# Reshaping a nanobody against CyaY

Our target is the bacterial iron-sulfur cluster assembly protein CyaY.

Target sequence: MNDNEFNELADATLTQIETALERSGADLDFAMVSDSVLEIEFADRSKIIVNRHDAAKEIWVAARSGGFHYRWDGSCWQDTRSEEELMAALSRLISEQAREPVLLS

Starting nanobody, numbered sequentially rather than by an antibody scheme: ELQLVESGGGLVQAGGSLTVSCAASGDIGRILEMGWSRQAPGKERELVAEIFINGAINYADTVKGRFTISRDNAKNTLYLQMNSLKPEDTAMYYCAAYVLRGTRTKDHWGQGTQVTVSG

Modelled complex:
């Protein structure tokens, strides 16, 4: 995947996540703190940080339970270790950290 | 500009321990992630351990349970404590930081420190 393809996919993915957060109805504060970094803040002041990593061509997620790297496999973003799909992983991580069900769709 | 300087490498016997350090100086910015990668001769660079801005930590499976990453924010220094070292851990160890400054993000790499495990 070349730089332009990655940039377009990563931008679309961050927008997709923001839109999914808005549509979820969850009582969470979130914002793009840069073109590359989305922060999600929980009621207990903890955060999940989602950012694109241009050199690695990955999306990175830092959550209370750990740090994760996602790479595009041609059809979806997969965790480079577990192969979990990014939106499913975010739903799980956000639900754990919010202590309530949150589905990103 | 942010500068990263590794130190603490050397020769150690199998089963031994060694701590490597990475000092960050200059215009540091907002560090989103710092980590250690290693490269053995003839092999590709691989991630060893990383610590994210929120404190989350990730280890490569090959070092889990033996290596400990930590960060001293007051000294802007990243550490990797390596225990139960094996000859397979022989590599150049590089410190890296992924930094947000304004609206830009950038990788910064150190020059590396050699760790050689004999026996």
């Amino acid at each position: 995947m070349n730089d332009n393809e990655f940039n377009e996919l990563a931008d679309a993915t961050l927008t997709q996540i923001e839109t999914a957060l808005e549509r979820s109805g969850a009582d969470l504060d979130f914002a793009m703190v840069s073109d590359s970094v989305l922060e999600i803040e929980f009621a207990d002041r903890s955060k999940i940080i989602v950012n694109r990593h241009d050199a690695a061509k990955e999306i990175w997620v830092a959550a209370r339970s750990g740090g994760f790297h996602y790479r595009w496999d041609g059809s979806c973003w997969q965790d480079t270790r577990s192969e979990e799909e990014l939106m499913a992983a975010l739903s799980r991580l956000i639900s754990e950290q919010a202590r309530e069900p949150v589905l990103l769709s | 500009e942010l500068q990263l300087v590794e130190s603490g490498g050397g020769l150690v016997q199998a089963g031994g321990s060694l701590t490597v350090s990475c000092a960050a100086s200059g215009d540091i910015g907002r560090i989103l992630e710092m980590g250690w990668s290693r490269q053995a001769p003839g092999k590709e660079r691989e991630l060893v351990a990383e610590i994210f801005i929120n404190g989350a930590i990730n280890y490569a499976d090959t070092v889990k349970g033996r290596f400990t990453i930590s960060r001293d924010n007051a000294k802007n220094t990243l550490y990797l404590q390596m225990n139960s070292l094996k000859p397979e851990d022989t590599a150049m160890y590089y410190c890296a930081a992924y930094v947000l400054r304004g609206t830009r993000t950038k990788d910064h790499w150190g020059q590396g420190t050699q760790v050689t495990v004999s026996g």

Nothing here is measured; every structure and every outcome is a computed prediction.

## CDR3 and the surface around the target's His53

We begin with Y98F. The binder's Tyr98 rests against the target's His53 and hydrogen-bonds to the backbone of Arg52. The predicted effect is that binding gets much stronger, so this becomes the current lead. Phe98 gives up the hydrogen bond but settles among the target's Asn51, His53 and Trp60. Without a hydroxyl to satisfy, the ring is probably freer to fit this partly aromatic patch.

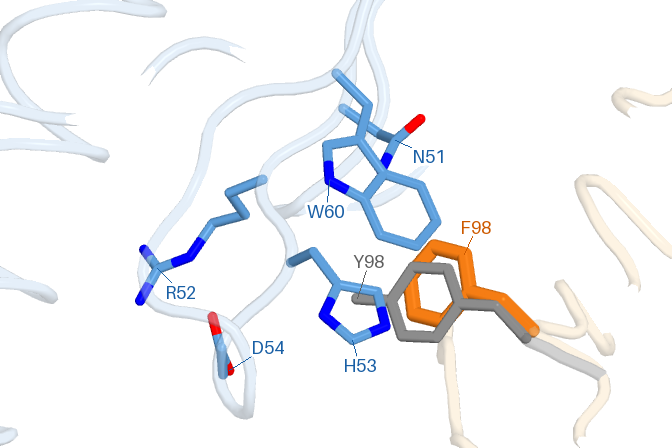
Y98F, with the old side chain in gray, the new one in orange, and target residues including Asn51, His53 and Trp60 in blue. Here and below, any dashes link polar atoms that lie close in one sampled model; only those that persist from model to model count as bonds in the text.

Next comes T105V, at a threonine that only grazes the target's Ser34, Ser36 and Val37. Of the two designs, the better predicted binder is the current lead, by a wide margin. Valine finds no firm contact either, and the binder's Asp107 and Asn58 lose their hydrogen bonds to the target. Trading a hydroxyl for a methyl beside this largely polar surface may shift how the nanobody sits.

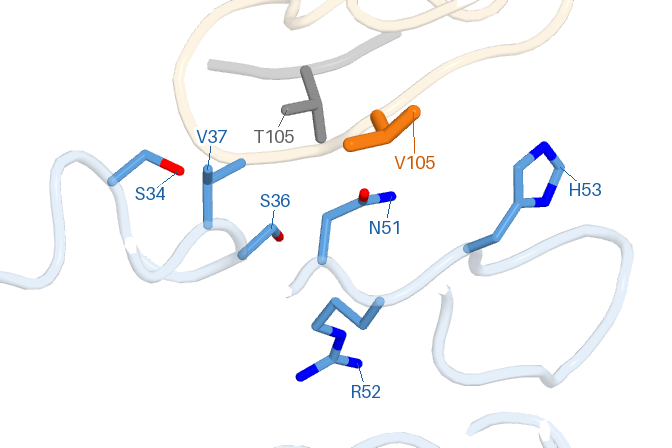
T105V beside the target's Ser34, Ser36, Val37 and Asn51 to His53.

## CDR1, CDR2 and the target's sheet

Over in CDR2, F52Y alters a ring that lies across the target's Trp60, Ala62 and Gly67. Predicted affinity is far lower than the current lead's, so Phe52 stays. Tyrosine keeps the packing and even adds a hydrogen bond to the target's His69. But the binder's Glu50 stops packing against that histidine, Asn54 switches partners, and Asn58 lets go of the target's Gly67. The hydroxyl seems to cost its neighbours more than it earns.

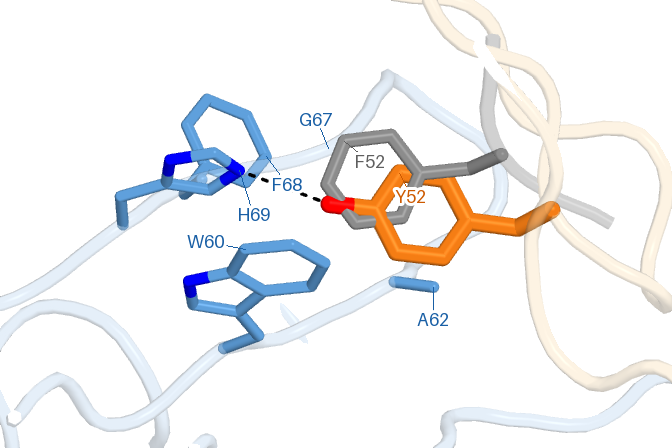
F52Y with the target's Trp60, Ala62, Gly67 and His69.

Now take I31R, at a CDR1 isoleucine with no lasting contact with the target. The expected effect is that binding gets stronger, and we carry Arg31 forward alongside Phe98. The arginine has no steady partner either, so contacts do not explain the gain. Perhaps a positive charge is welcome near this acidic target.

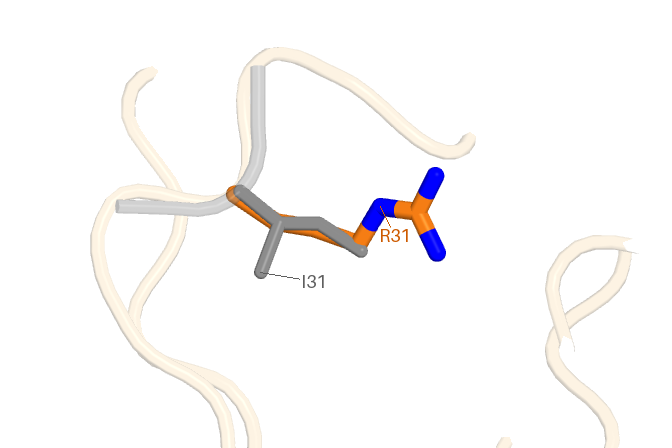
I31R, with no target residue near enough to draw.

With N54V, we replace an asparagine that touches the target's Ala62 and hydrogen-bonds to the backbone of Ala63. Between this variant and the current lead, the prediction favors the lead. Valine meets the target's Ile49 and Ala62, but its side chain cannot hydrogen-bond, and the binder's Phe52 comes away from the target's Trp60. The new nonpolar contact apparently does not cover those losses.

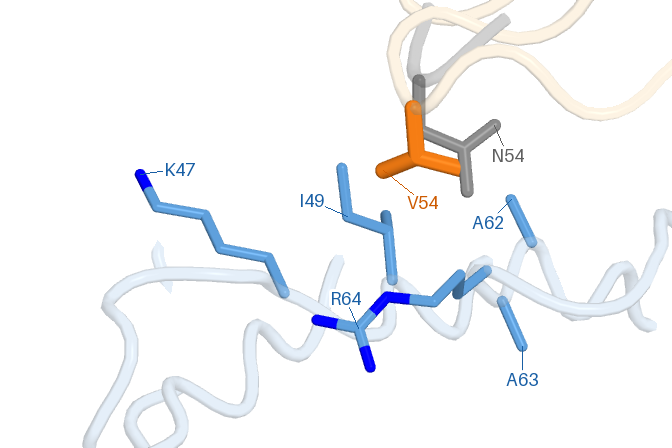
N54V near the target's Ile49, Ala62 and Ala63.

R30Y/F98Y changes two loops at once. The binder's Arg30 forms a salt bridge with the target's Glu39, close to the like charge of Lys47, while Phe98 lies against the target's His53 and Trp60. Computed affinity is far lower, and we keep neither change. Tyr30 offers Glu39 a hydrogen bond in place of the salt bridge, and Tyr98 leaves Trp60 for the target's Arg52 backbone. Both plausibly hurt, though this variant cannot divide the blame.

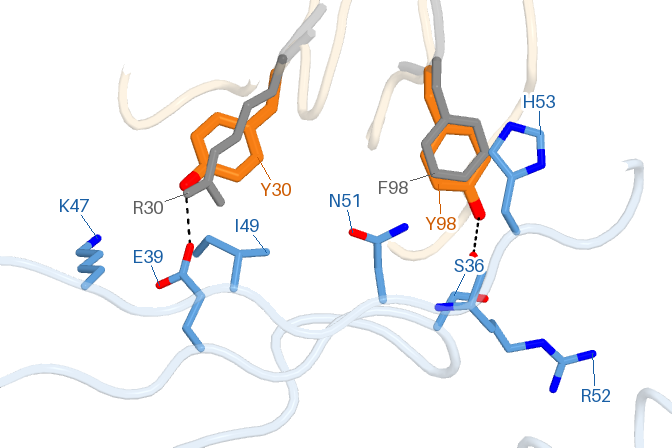
R30Y/F98Y with target residues including Glu39, Lys47, Arg52 and His53.

Consider E33A, at a CDR1 glutamate that leans on the target's Trp60. The predicted effect is that binding gets much weaker, so the current lead stands. Alanine scarcely reaches the tryptophan, and in CDR2, Asn54 changes partners while Asn58 loses its bond to the target's Gly67. Position 33 seems to need enough length to meet the indole ring.

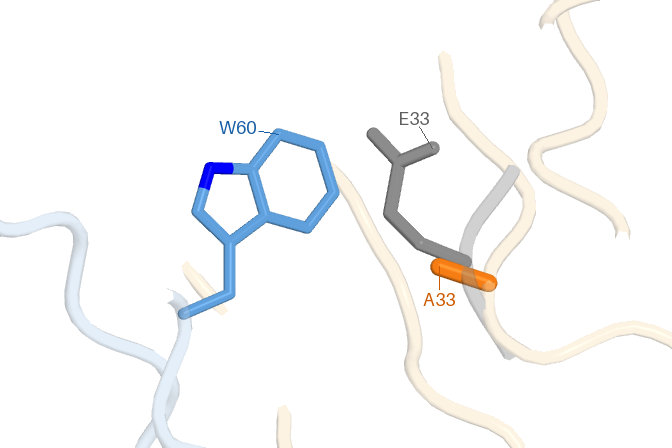
E33A opposite the target's Trp60.

E33L/I53W changes that same glutamate, together with a CDR2 isoleucine that just brushes the target's Ile49. Of the two designs, the better predicted binder is the variant, which becomes the current lead. Leu33 keeps the contact with the target's Trp60, while Trp53 spreads across its Lys47, Ile49 and Ala62. The binder's Asp107 also gains packing against the target's His53. Fuller coverage of the sheet is a likely reason, though this comparison alone cannot credit either change.

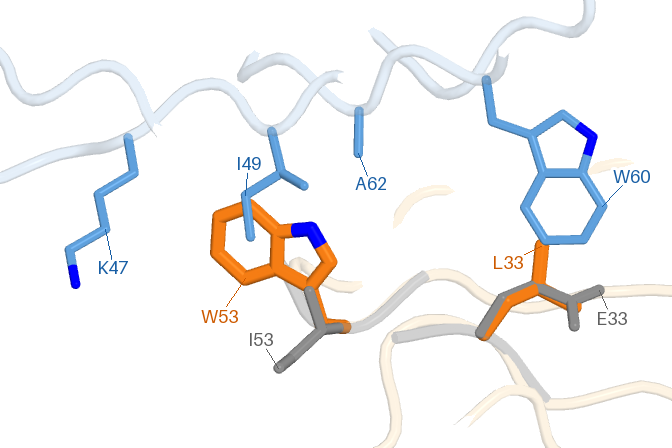
E33L/I53W with the target's Lys47, Ile49, Trp60 and Ala62.

## The edge by the target's Gly67 and Arg81

We turn to N58Y/T105V. In CDR2, Asn58 hydrogen-bonds to the backbone of the target's Gly67, while in CDR3, Thr105 skims the target's Ser34, Ser36 and Val37. Predicted affinity is far below the current lead's, and both changes are dropped. The modelled complex is too uncertain for us to read any new contacts.

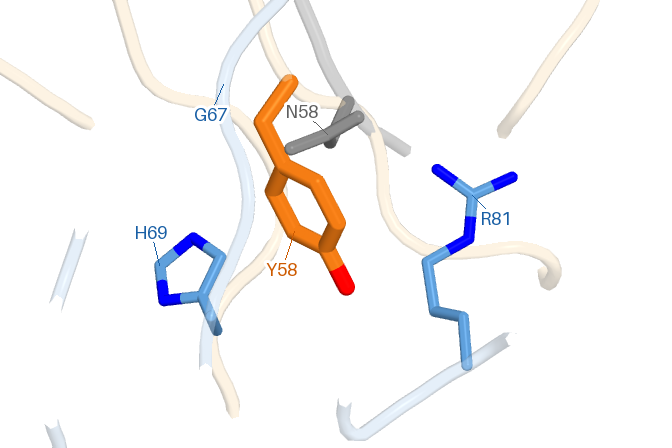
The N58Y change near the target's Gly67, His69 and Arg81.

What about N58Y alone, replacing just the partner of the target's Gly67? The computed effect is that binding gets much weaker, so Asn58 stays. Again there is no reliable pose, but we learn that this change is costly without T105V. Presumably the bulky ring cannot reproduce the small amide's bond to the backbone.

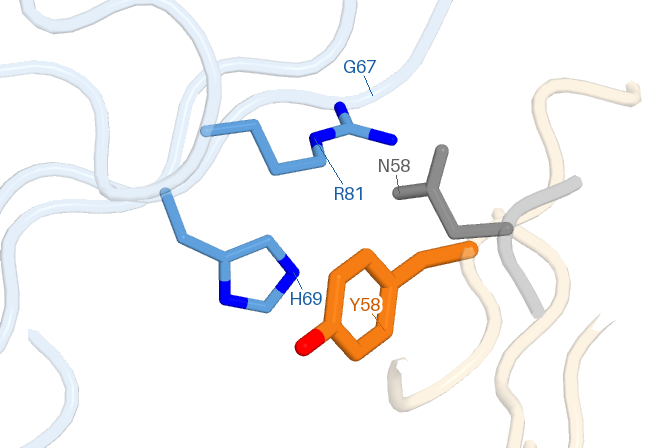
N58Y with the target's Gly67, His69 and Arg81.

L33A/N58Y pairs that change with one at the leucine resting on the target's Trp60. Here the better predicted binder is the current lead, by far. Ala33 hardly meets Trp60, and Tyr58 lies against the target's Gly67 and Arg81 without the hydrogen bond. The binder's Trp53 also slips off the target's Ala62. Given the earlier single changes at these positions, both probably contribute.

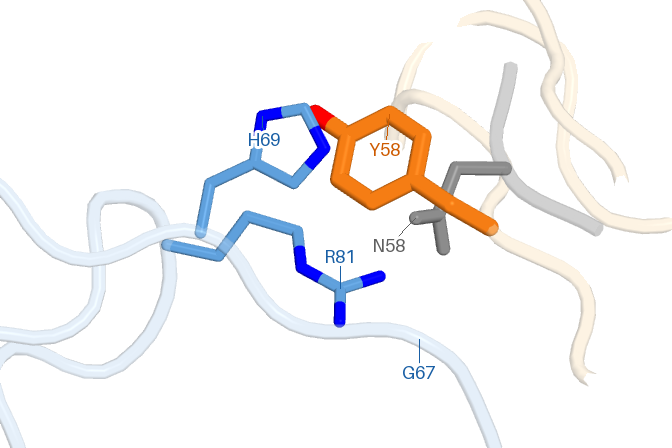
The N58Y change beside the target's Gly67, His69 and Arg81.

## CDR2 over the target's Ala62

W53I restores the original isoleucine where tryptophan covers the target's Lys47, Ile49 and Ala62. Expected affinity is far lower, and we keep Trp53. No dependable pose emerges, but the comparison is useful because Leu33 is still present. It suggests that the broad indole supplies much of the benefit of E33L/I53W.

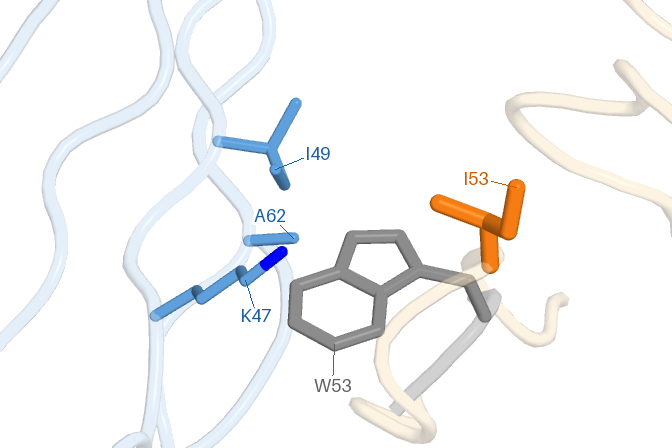
W53I facing the target's Lys47, Ile49 and Ala62.

Next door, F52L replaces the ring that sits on the target's Trp60, Ala62 and Gly67. The predicted effect is that binding gets much weaker, leaving the current lead in place. The variant cannot be placed on the target with confidence. Leucine is still hydrophobic, so we might infer that the ring's size and flatness matter too.

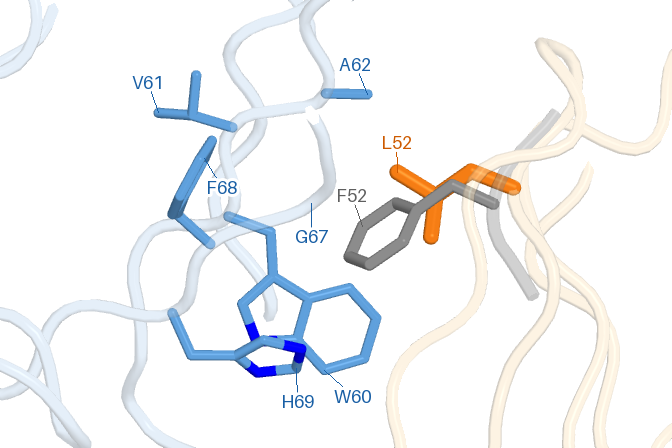
F52L among target residues including Trp60, Ala62 and Gly67.

F52E puts a carboxylate in place of that same ring. Of the two designs, the current lead is predicted to bind far better. Once more we have no trustworthy pose, but burying a charge against the target's Trp60 and Ala62 would likely be expensive, on top of losing the aromatic packing.

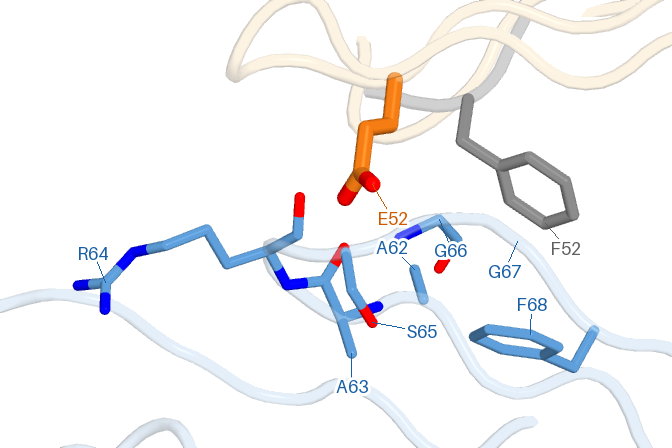
F52E alongside the target's stretch from Ala62 to Phe68.

## The flanks by the target's Ser36 and Gly67

I28L/T105V combines a CDR1 isoleucine that has no regular target partner with the threonine lying loosely by the target's Ser34, Ser36 and Val37. Modelled affinity is far lower, and neither change is kept. Leu28 stays out of steady contact and Val105 makes only glancing ones, although the binder's Leu32, Leu100 and Thr103 gain packing. These contacts do not explain the loss, but its earlier showing alone makes T105V the suspect.

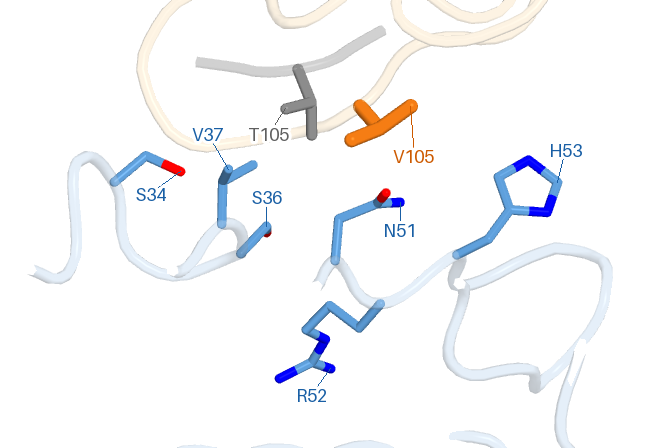
The T105V change near the target's Ser34, Ser36, Val37 and Asn51 to His53.

N58A shortens the asparagine that bonds to the target's Gly67 backbone. The expected effect is that binding gets much weaker, so we retain Asn58. Alanine only brushes the target's Gly67 and Arg81, and the binder's Trp53 loses touch with the target's Ala62. Since a small replacement suffers as well as a large one, the amide's hydrogen bond is probably what matters.

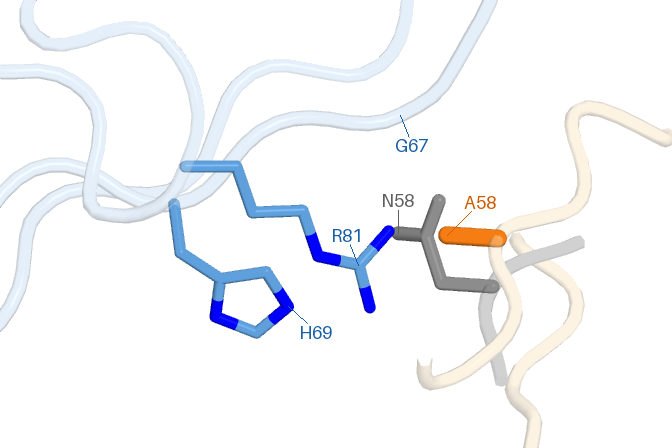
N58A with the target's Gly67, His69 and Arg81.

In I28L/N58Y, we change the isoleucine that lacks a steady partner and the asparagine that holds the target's Gly67. The better predicted binder is the current lead, by a large margin. Leu28 finds no partner, and Tyr58 now lies against the target's His69 and Arg81. The binder's Asn54 loses its bond to the target's Ala63, and Phe98 parts from the target's Trp60. N58Y is the likelier cause, since it is damaging alone.

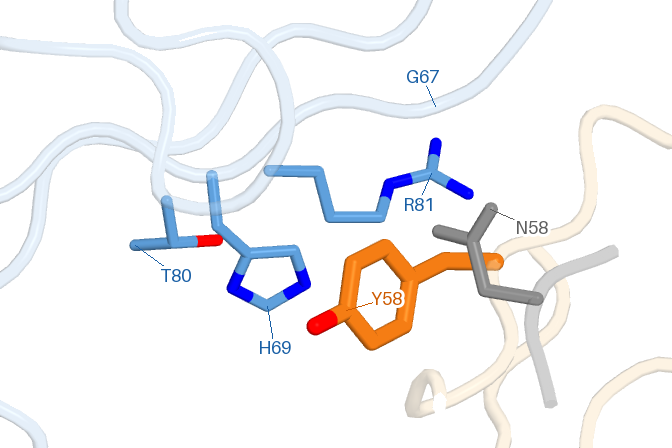
The N58Y change with the target's Gly67, His69, Thr80 and Arg81.

## The whole interface

The best design overall is I31R/E33L/I53W/Y98F. It is predicted to bind far better than the starting nanobody, and its interface is modelled with confidence.

Final sequence: ELQLVESGGGLVQAGGSLTVSCAASGDIGRRLLMGWSRQAPGKERELVAEIFWNGAINYADTVKGRFTISRDNAKNTLYLQMNSLKPEDTAMYYCAAFVLRGTRTKDHWGQGTQVTVSG

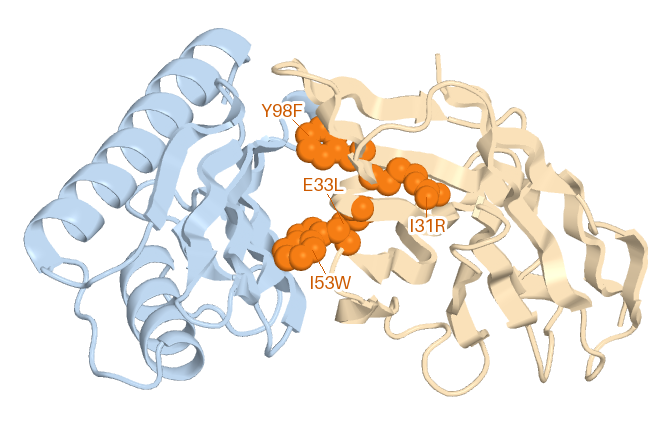
The final complex, with the target in pale blue, the binder in pale orange, and side chains that differ from the start as orange spheres.

So what does CyaY want from a binder? The predictions favor aromatic side chains laid across its sheet: phenylalanine at binder position 98 against the target's His53 and Trp60, phenylalanine at 52 over Trp60, Ala62 and Gly67, and tryptophan at 53 over Lys47, Ile49 and Ala62. Position 33 should be long enough to reach Trp60, as leucine and glutamate both are. Arginine is favored at 31, though no direct contact tells us why.

Around that core, the predictions favor asparagines at binder positions 54 and 58, bonded to the target's backbone at Ala63 and Gly67. The binder also keeps salt bridges from Arg30 and Asp61 to the target's Glu39 and Arg81, and hydrogen bonds from Glu50 and Asp107 to the target's His69 and His53, although none of these residues is changed on its own.

On the binder, the predictions argue against tyrosine at 52 or 98, leucine or glutamate at 52, alanine at 33, isoleucine at 53, valine at 54 or 105, and tyrosine or alanine at 58. On this surface, a new contact appears to help only when the packing and backbone bonds around it survive.